# Substitutions in a minibinder against an anti-sigma factor antagonist

The target was the anti-sigma factor antagonist from a Flavobacteriales bacterium.

Target sequence: MEFNYTLDKKKKHTVVKLIGNLIAENQTTELLNDIDEHIVDSFIYFVVDLSELDHMNSNGLNILINILTKSRNAGGETVITGLSEKISKLIVITKLNTVFAIADNQEEAVGMFNKEESWL

Starting minibinder: SPFSYISPEELWEIVKEIAKEEGFKVVNKTVVDLLEILREESGWDEEEIREYLEELFKRVKEENPDASDQELEILIINAIVSAIEELLNQ

Predicted starting complex, target first:
Amino acid sequence: MEFNYTLDKKKKHTVVKLIGNLIAENQTTELLNDIDEHIVDSFIYFVVDLSELDHMNSNGLNILINILTKSRNAGGETVITGLSEKISKLIVITKLNTVFAIADNQEEAVGMFNKEESWL
Amino acid sequence: SPFSYISPEELWEIVKEIAKEEGFKVVNKTVVDLLEILREESGWDEEEIREYLEELFKRVKEENPDASDQELEILIINAIVSAIEELLNQ
């Protein structure tokens, strides 16, 4: 199964890009370890960009929730961006659109962080 | 349902109480966000939420005796997401 990701440290946040097909739990162990390392380095704000994600199931939803949980535990926040119609439908059907902060793009997502007390 | 409404603050106190009884801590508000969804979709009252959480927290701890509090919290969150999906698949 083909799944890839990148983490790109910006000035005050990390962009997590998910690429390809996220369907199995074992695909993301390295990703979650990398998230933990960023948090240790005081990068606690994440933008998860799904624009290159072709497919995602309930295991993929759990990974998104795990990233959100880790960032919130550290006092940060996570914003999802780049939703396709297909992935947006999955999030809405599960009601997880009430849990995730969602933005149209990275610029809007960073604007949401500007309202957070620990962001400055 | 308005008759089964439990405030987020009340849910948080219930979560903390039950986690303490099972000997671990939950610190993430995400648990409350997910429980609000689960309660609304299930129609459960406070006693049913308490029973669900007691059974869930006990099971997760028993199945994962070496897990840290943070690992237990993630497992609990994942289980609540799965319960929401099961309800919505009916």

All structures and effects described here came from computation, and none was measured in an experiment.

## 1. p.Gln70Met and p.Ile84Val

Together, the binder substitutions p.Gln70Met and p.Ile84Val were predicted to diminish binding. Both sites lay in helix 4, where Gln70 had grazed target Asn73 and Ile84 had grazed target Thr94. The variant could not be placed reliably on the target, so the cause remained unclear. The starting design stayed the running best.

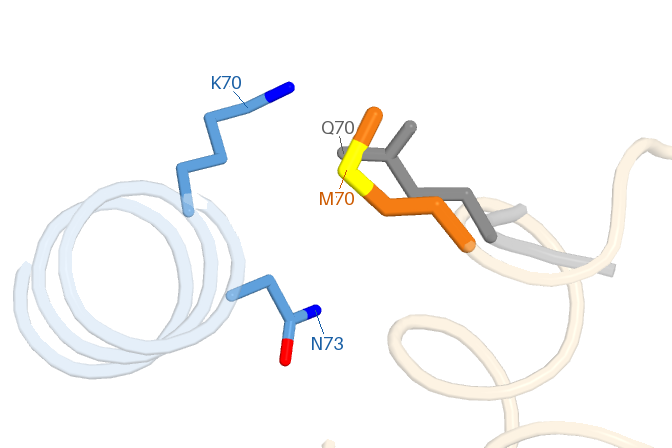
Binder p.Gln70Met, with the old side chain in gray, the new one in orange, and target Lys70 and Asn73 in blue. These views use one predicted model apiece and draw its polar contacts as dashes; the text goes by what most predictions agree on, which may be fewer bonds.

## 2. p.Glu85Val

Computed binding went up with p.Glu85Val. In helix 4, the glutamate had rested against target Ser58 and Thr94, whereas valine kept only the Ser58 contact. A compact, uncharged side chain may have suited this site because it avoided the cost of partly burying a carboxylate. This variant became the running best.

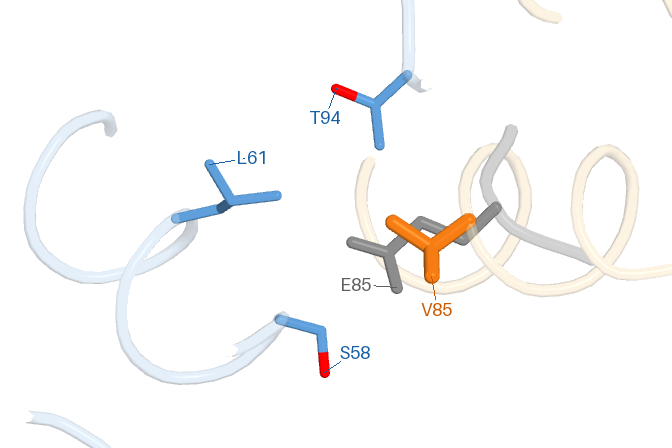
Binder p.Glu85Val beside target Ser58, Leu61 and Thr94.

## 3. p.Ile74Thr and p.Asn78Glu

The helix 4 pair p.Ile74Thr and p.Asn78Glu was predicted to be neutral and was not kept. Binder Ile74 had leaned on target Lys70, while the smaller threonine only brushed target Asn66 and Thr69. Binder Glu78 did what the asparagine had done, lying against target Asn62 and hydrogen bonding to target Asn66, which may explain why it was tolerated here.

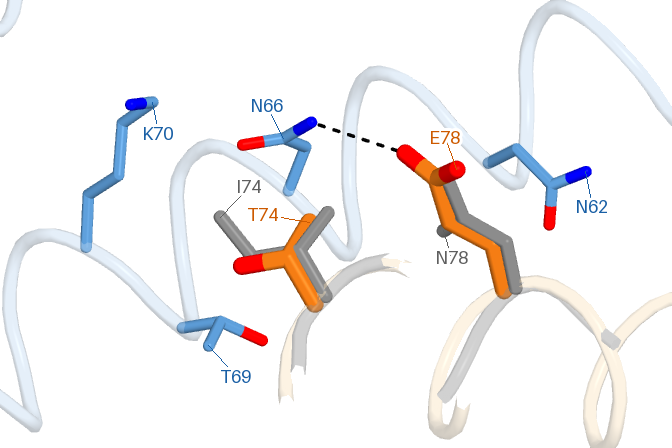
Binder p.Asn78Glu and p.Ile74Thr with target Asn62, Asn66, Thr69 and Lys70.

## 4. p.Asn78Leu and p.Leu88Ile

The calculation strongly disfavored p.Asn78Leu with p.Leu88Ile, and both were dropped. Binder Asn78 had hydrogen bonded to target Asn66, which a leucine side chain cannot do. Binder Leu88 had packed against target Thr94, a fit that β-branched isoleucine might disturb. With no dependable model of the complex, neither explanation could be checked.

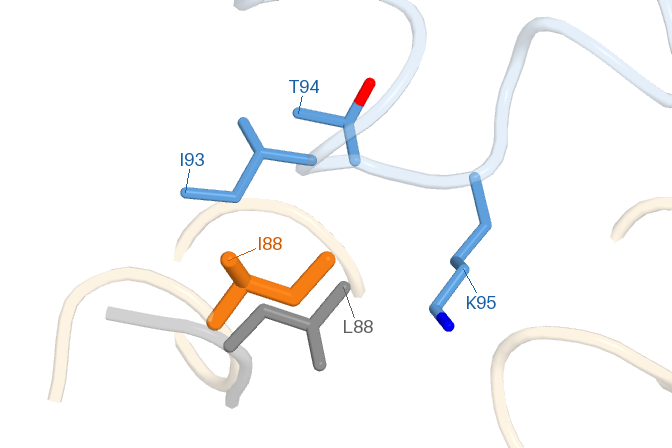
Binder p.Leu88Ile near target Ile93, Thr94 and Lys95.

## 5. p.Glu73Trp and p.Leu88Phe

Introducing p.Glu73Trp and p.Leu88Phe into helix 4 was expected to reduce affinity, so the running best stood. Binder Glu73 had hydrogen bonded to target Asn73, and binder Leu88 had met target Thr94. The aromatic rings may have removed that bond or crowded the interface, but the variant's binding geometry was too uncertain to tell.

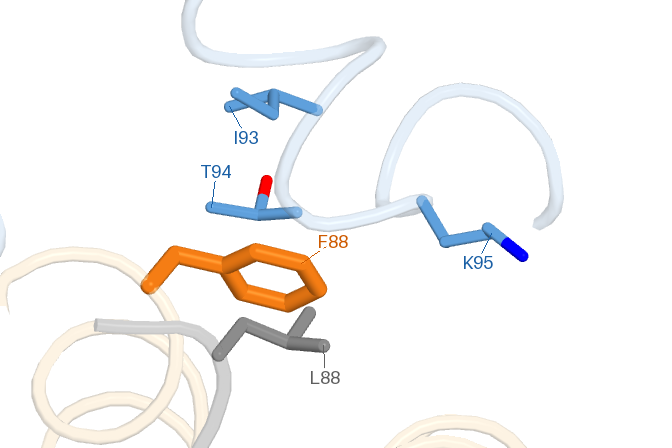
Binder p.Leu88Phe near target Ile93, Thr94 and Lys95.

## 6. p.Thr30Ile and p.Asn89Phe

The variant carrying p.Thr30Ile and p.Asn89Phe was predicted to boost binding greatly and became the running best. In helix 2, binder Thr30 had hydrogen bonded to target Arg72; isoleucine instead nestled against target Leu68, Thr69 and Arg72. In the binder's terminal loop, Asn89 had made no lasting contact, whereas phenylalanine reached target Leu90, Ile93 and Thr94.

Other contacts shifted too. Binder Ile74 moved from target Lys70 to Asn66 and Thr69. Binder Asn28 gained packing against target Thr69, but lost its hydrogen bond to that residue's backbone and its packing against target Asn73. Covering more nonpolar surface plausibly drove the gain, although the two substitutions were not tested separately.

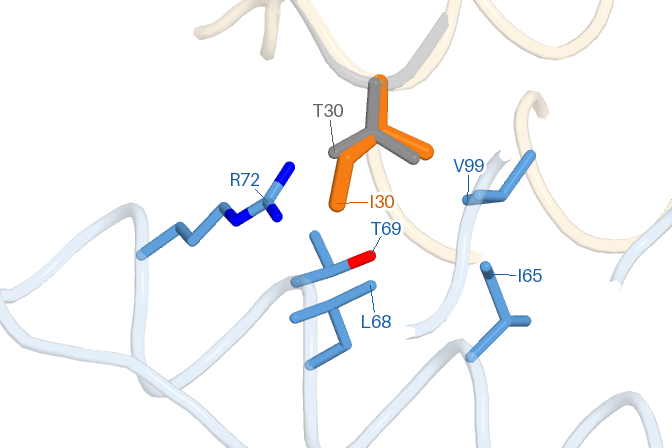
Binder p.Thr30Ile among target Ile65, Leu68, Thr69, Arg72 and Val99.

## 7. p.Lys29Arg and p.Asp33Lys

With p.Lys29Arg and p.Asp33Lys in helix 2, computed binding went down, and neither was retained. Binder position 29 made no persistent contact with either side chain, and position 33 touched target Val99 before and after. Binder Asn78 even gained a hydrogen bond to target Asn66, so the contacts did not explain the decline. Charge might: Asp33 had formed a salt bridge with target Arg72 in the starting design, and a lysine could repel that arginine.

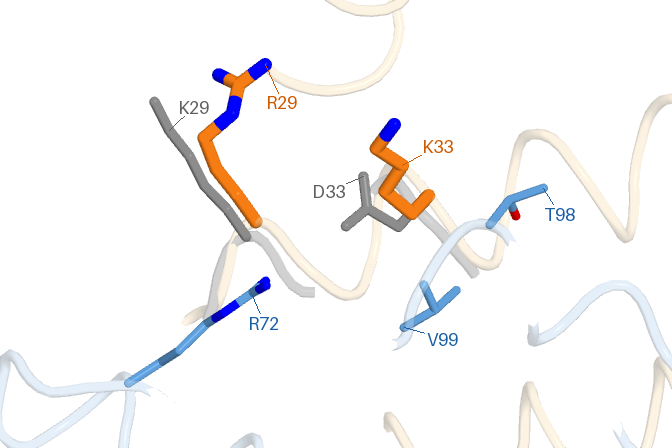
Binder p.Asp33Lys and p.Lys29Arg with target Arg72, Thr98 and Val99.

## 8. p.Val26Ile and p.Phe89Gln

The loop substitutions p.Val26Ile and p.Phe89Gln were predicted to be beneficial as a pair, and both entered the running best. Binder position 26 had no stable contact in either form. Glutamine at 89 gave up the ring's packing against target Leu90, Ile93 and Thr94, and only skimmed Leu90.

Elsewhere, hydrogen bonds formed from binder Asn28 to the backbone of target Thr69 and from binder Asn78 to target Asn66. Subtly better seating may have outweighed the lost packing, though neither substitution could be credited alone. The ring appeared dispensable, suggesting that Ile30 was the lasting contribution of variant 6.

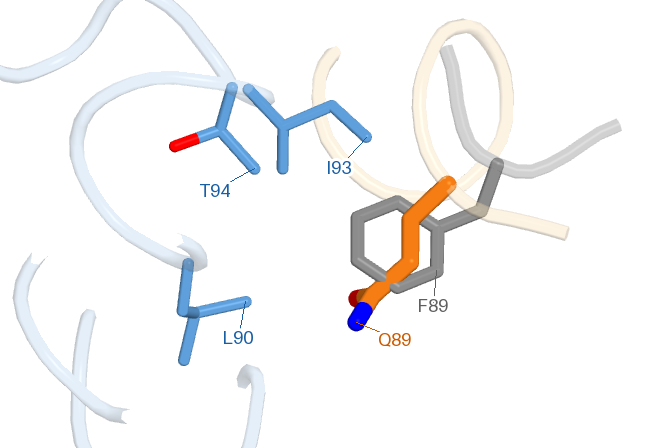
Binder p.Phe89Gln beside target Leu90, Ile93 and Thr94.

## 9. p.Ile74Val

On its own, p.Ile74Val was disfavored by the calculation and was discarded. Binder Ile74 had packed against target Asn66 and Thr69; valine, one carbon smaller, made only a glancing contact with Asn66. Lost reach was the likely cause. The similarly short threonine had been tolerated in variant 3, but alongside another substitution and before Ile74 had settled onto these residues.

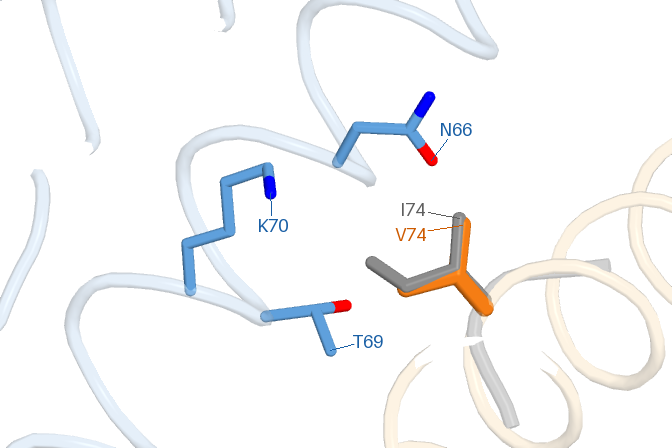
Binder p.Ile74Val with target Asn66, Thr69 and Lys70.

## 10. p.Ile37Val and p.Gln70Asn

Combining p.Ile37Val with p.Gln70Asn was predicted to be highly deleterious, leaving the running best unchanged. Binder position 37, in helix 2, still lay against target Lys95, and position 70 had no regular partner before or after. Binder Ile74, however, slipped from target Asn66 and Thr69 back to Lys70. A shorter side chain may have altered how the helices sat, although contacts at the substituted sites did not account for so large a loss.

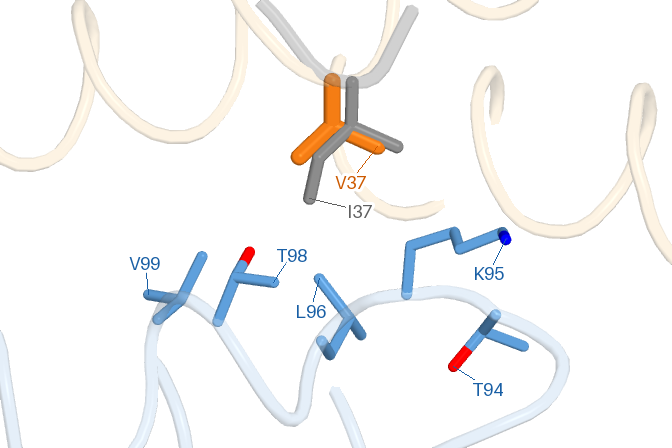
Binder p.Ile37Val among target Thr94, Lys95, Leu96, Thr98 and Val99.

## 11. p.Arg39Gln

Computed binding was essentially unchanged by p.Arg39Gln, which was not adopted. Neither side chain at this helix 2 position engaged the target consistently, so the charge probably mattered little to the interface.

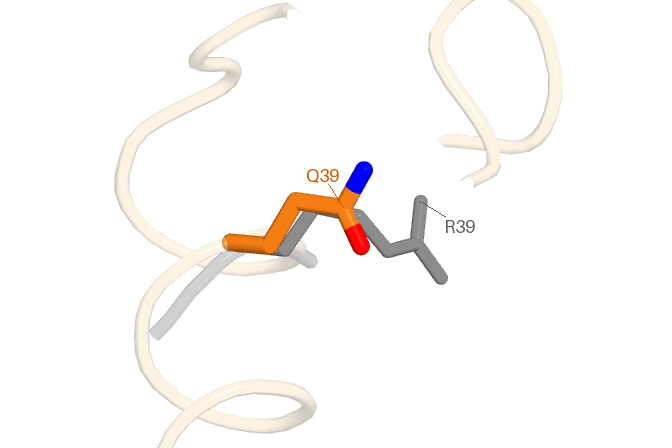
Binder p.Arg39Gln, with no target residue near enough to be drawn.

## 12. p.Asn28Ser and p.Asn78Glu

The pairing of p.Asn28Ser and p.Asn78Glu was expected to reduce affinity sharply and was set aside. From its loop, binder Asn28 had packed against target Thr69 and hydrogen bonded to both that residue's backbone and target Asn73. The shorter serine scarcely reached either. Binder Glu78 stayed against target Asn62, but lost the hydrogen bond to target Asn66 and came near the like charge of target Glu25.

Since Glu78 had been tolerated in variant 3, losing Asn28 was a likely contributor, with repulsion possibly adding to the cost.

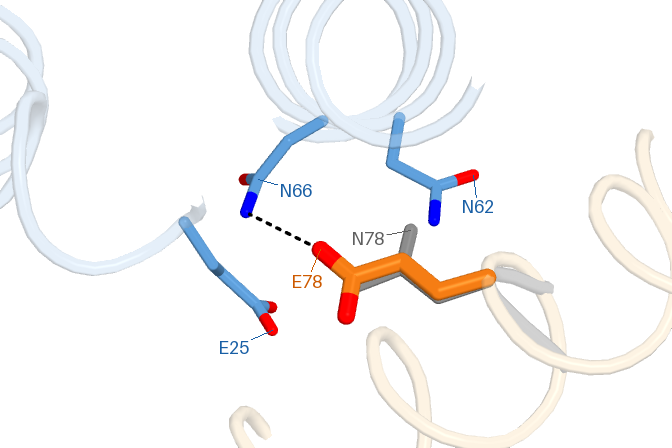
Binder p.Asn78Glu with target Glu25, Asn62 and Asn66.

## 13. p.Lys29Arg and p.Gln70Asn

A neutral effect was predicted for p.Lys29Arg with p.Gln70Asn, and the running best was kept. Neither binder position held on to the target before or after. Tolerance of Asn70 here pointed to p.Ile37Val as the probable source of the loss in variant 10.

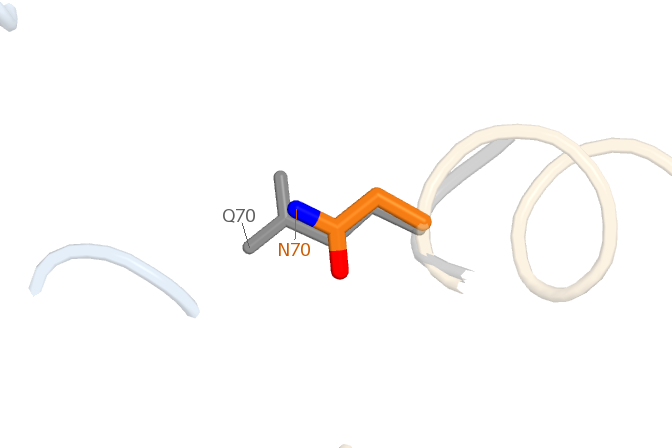
Binder p.Gln70Asn, with no target residue within drawing range.

## 14. p.Lys29Arg

Alone, p.Lys29Arg left computed binding about level and was not carried forward. Arginine preserved the positive charge and, like lysine, found no steady partner on the target. This suggested that p.Asp33Lys had caused the decline in variant 7, although that variant was built on an earlier running best.

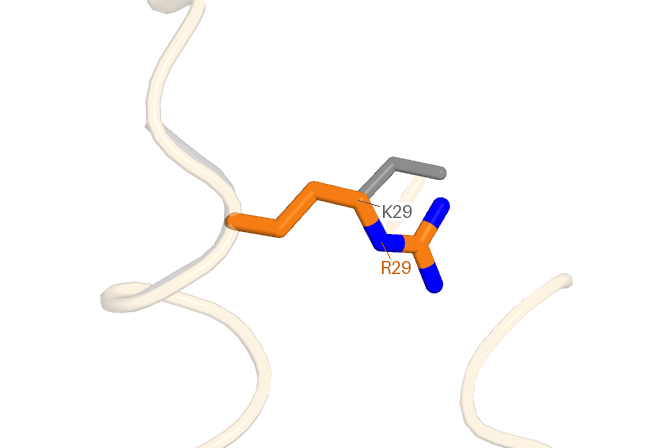
Binder p.Lys29Arg, with no target residue close enough to show.

## 15. p.Glu41Lys and p.Asn78Glu

Jointly, p.Glu41Lys and p.Asn78Glu were predicted to diminish binding, and neither was kept. Binder Glu41, in helix 2, had formed a salt bridge with target Lys95. Lysine instead hydrogen bonded to the backbone of target Ile93 and touched target Thr94, while binder Glu40 took over the bridge. Binder Glu78 preserved the contacts with target Asn62 and Asn66. The charge reversal near Lys95 therefore seemed the likelier cause, though it was not isolated.

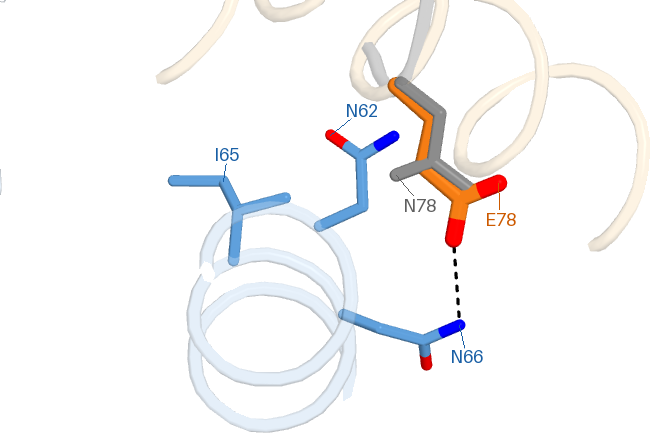
Binder p.Asn78Glu beside target Asn62, Ile65 and Asn66.

## 16. p.Glu73Asp and p.Leu88Val

The calculation disfavored p.Glu73Asp with p.Leu88Val, so both were dropped. Binder Asp73 retained the hydrogen bond to target Asn73, while binder Val88 met target Ile93 in place of Thr94. A salt bridge also appeared between binder Glu40 and target Lys95. Losing leucine's fit against Thr94 may have mattered, but position 88 was never changed alone.

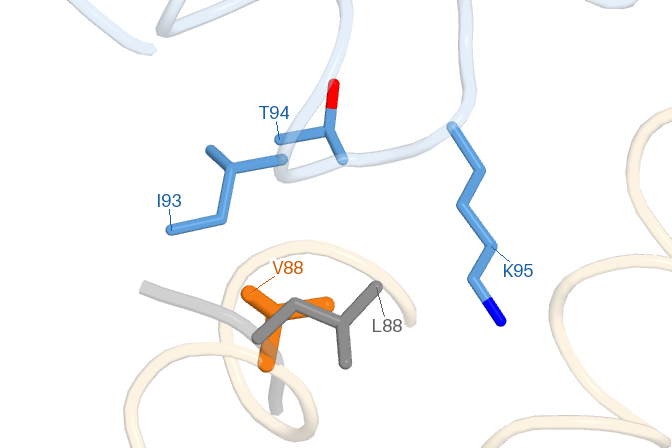
Binder p.Leu88Val near target Ile93, Thr94 and Lys95.

## The best design and what the predictions favored

Variant 8 was the best overall, carrying p.Val26Ile, p.Thr30Ile, p.Glu85Val and p.Asn89Gln relative to the start. Its predicted binding was far better than the starting design's, and its interface was modelled with confidence.

Final minibinder: SPFSYISPEELWEIVKEIAKEEGFKIVNKIVVDLLEILREESGWDEEEIREYLEELFKRVKEENPDASDQELEILIINAIVSAIVELLQQ

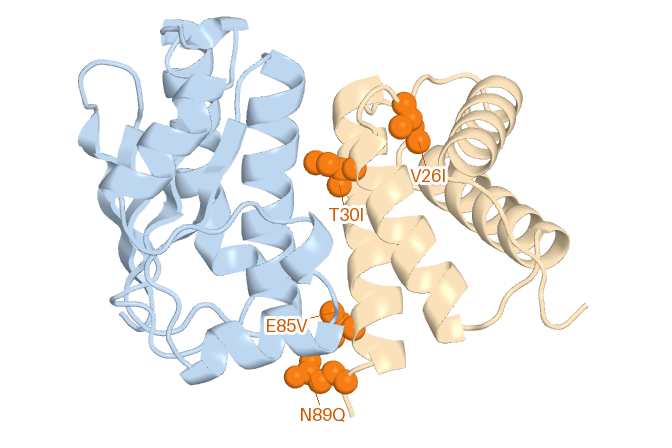
The whole final complex, with the target in pale blue, the binder in pale orange and the side chains that differ from the start as orange spheres.

The predictions favored aliphatic side chains against the target's helices. Binder Ile30, Ile74, Ile77 and Val81 together covered target Asn62, Ile65, Asn66, Leu68, Thr69 and Arg72. Binder Ile84 and Leu88 met target Thr94, Ile37 met target Lys95, and valine was preferred to glutamate at 85, against target Ser58.

Polar binder residues completed the modelled interface: an amide at 28 bonded to the target's Thr69 backbone and Asn73, an amide at 78 bonded to target Asn66, and acids at 73 and 41 paired with target Asn73 and Lys95, respectively. Binder positions 29, 39 and 70 tolerated the polar replacements tried, and 89 did not need an aromatic ring.

The calculations argued directly against shortening binder Ile74 to valine. Less directly, through paired substitutions, they argued against shortening Asn28 or Ile37, placing lysine at 33 or 41, putting leucine at 78 or tryptophan at 73, and replacing Leu88.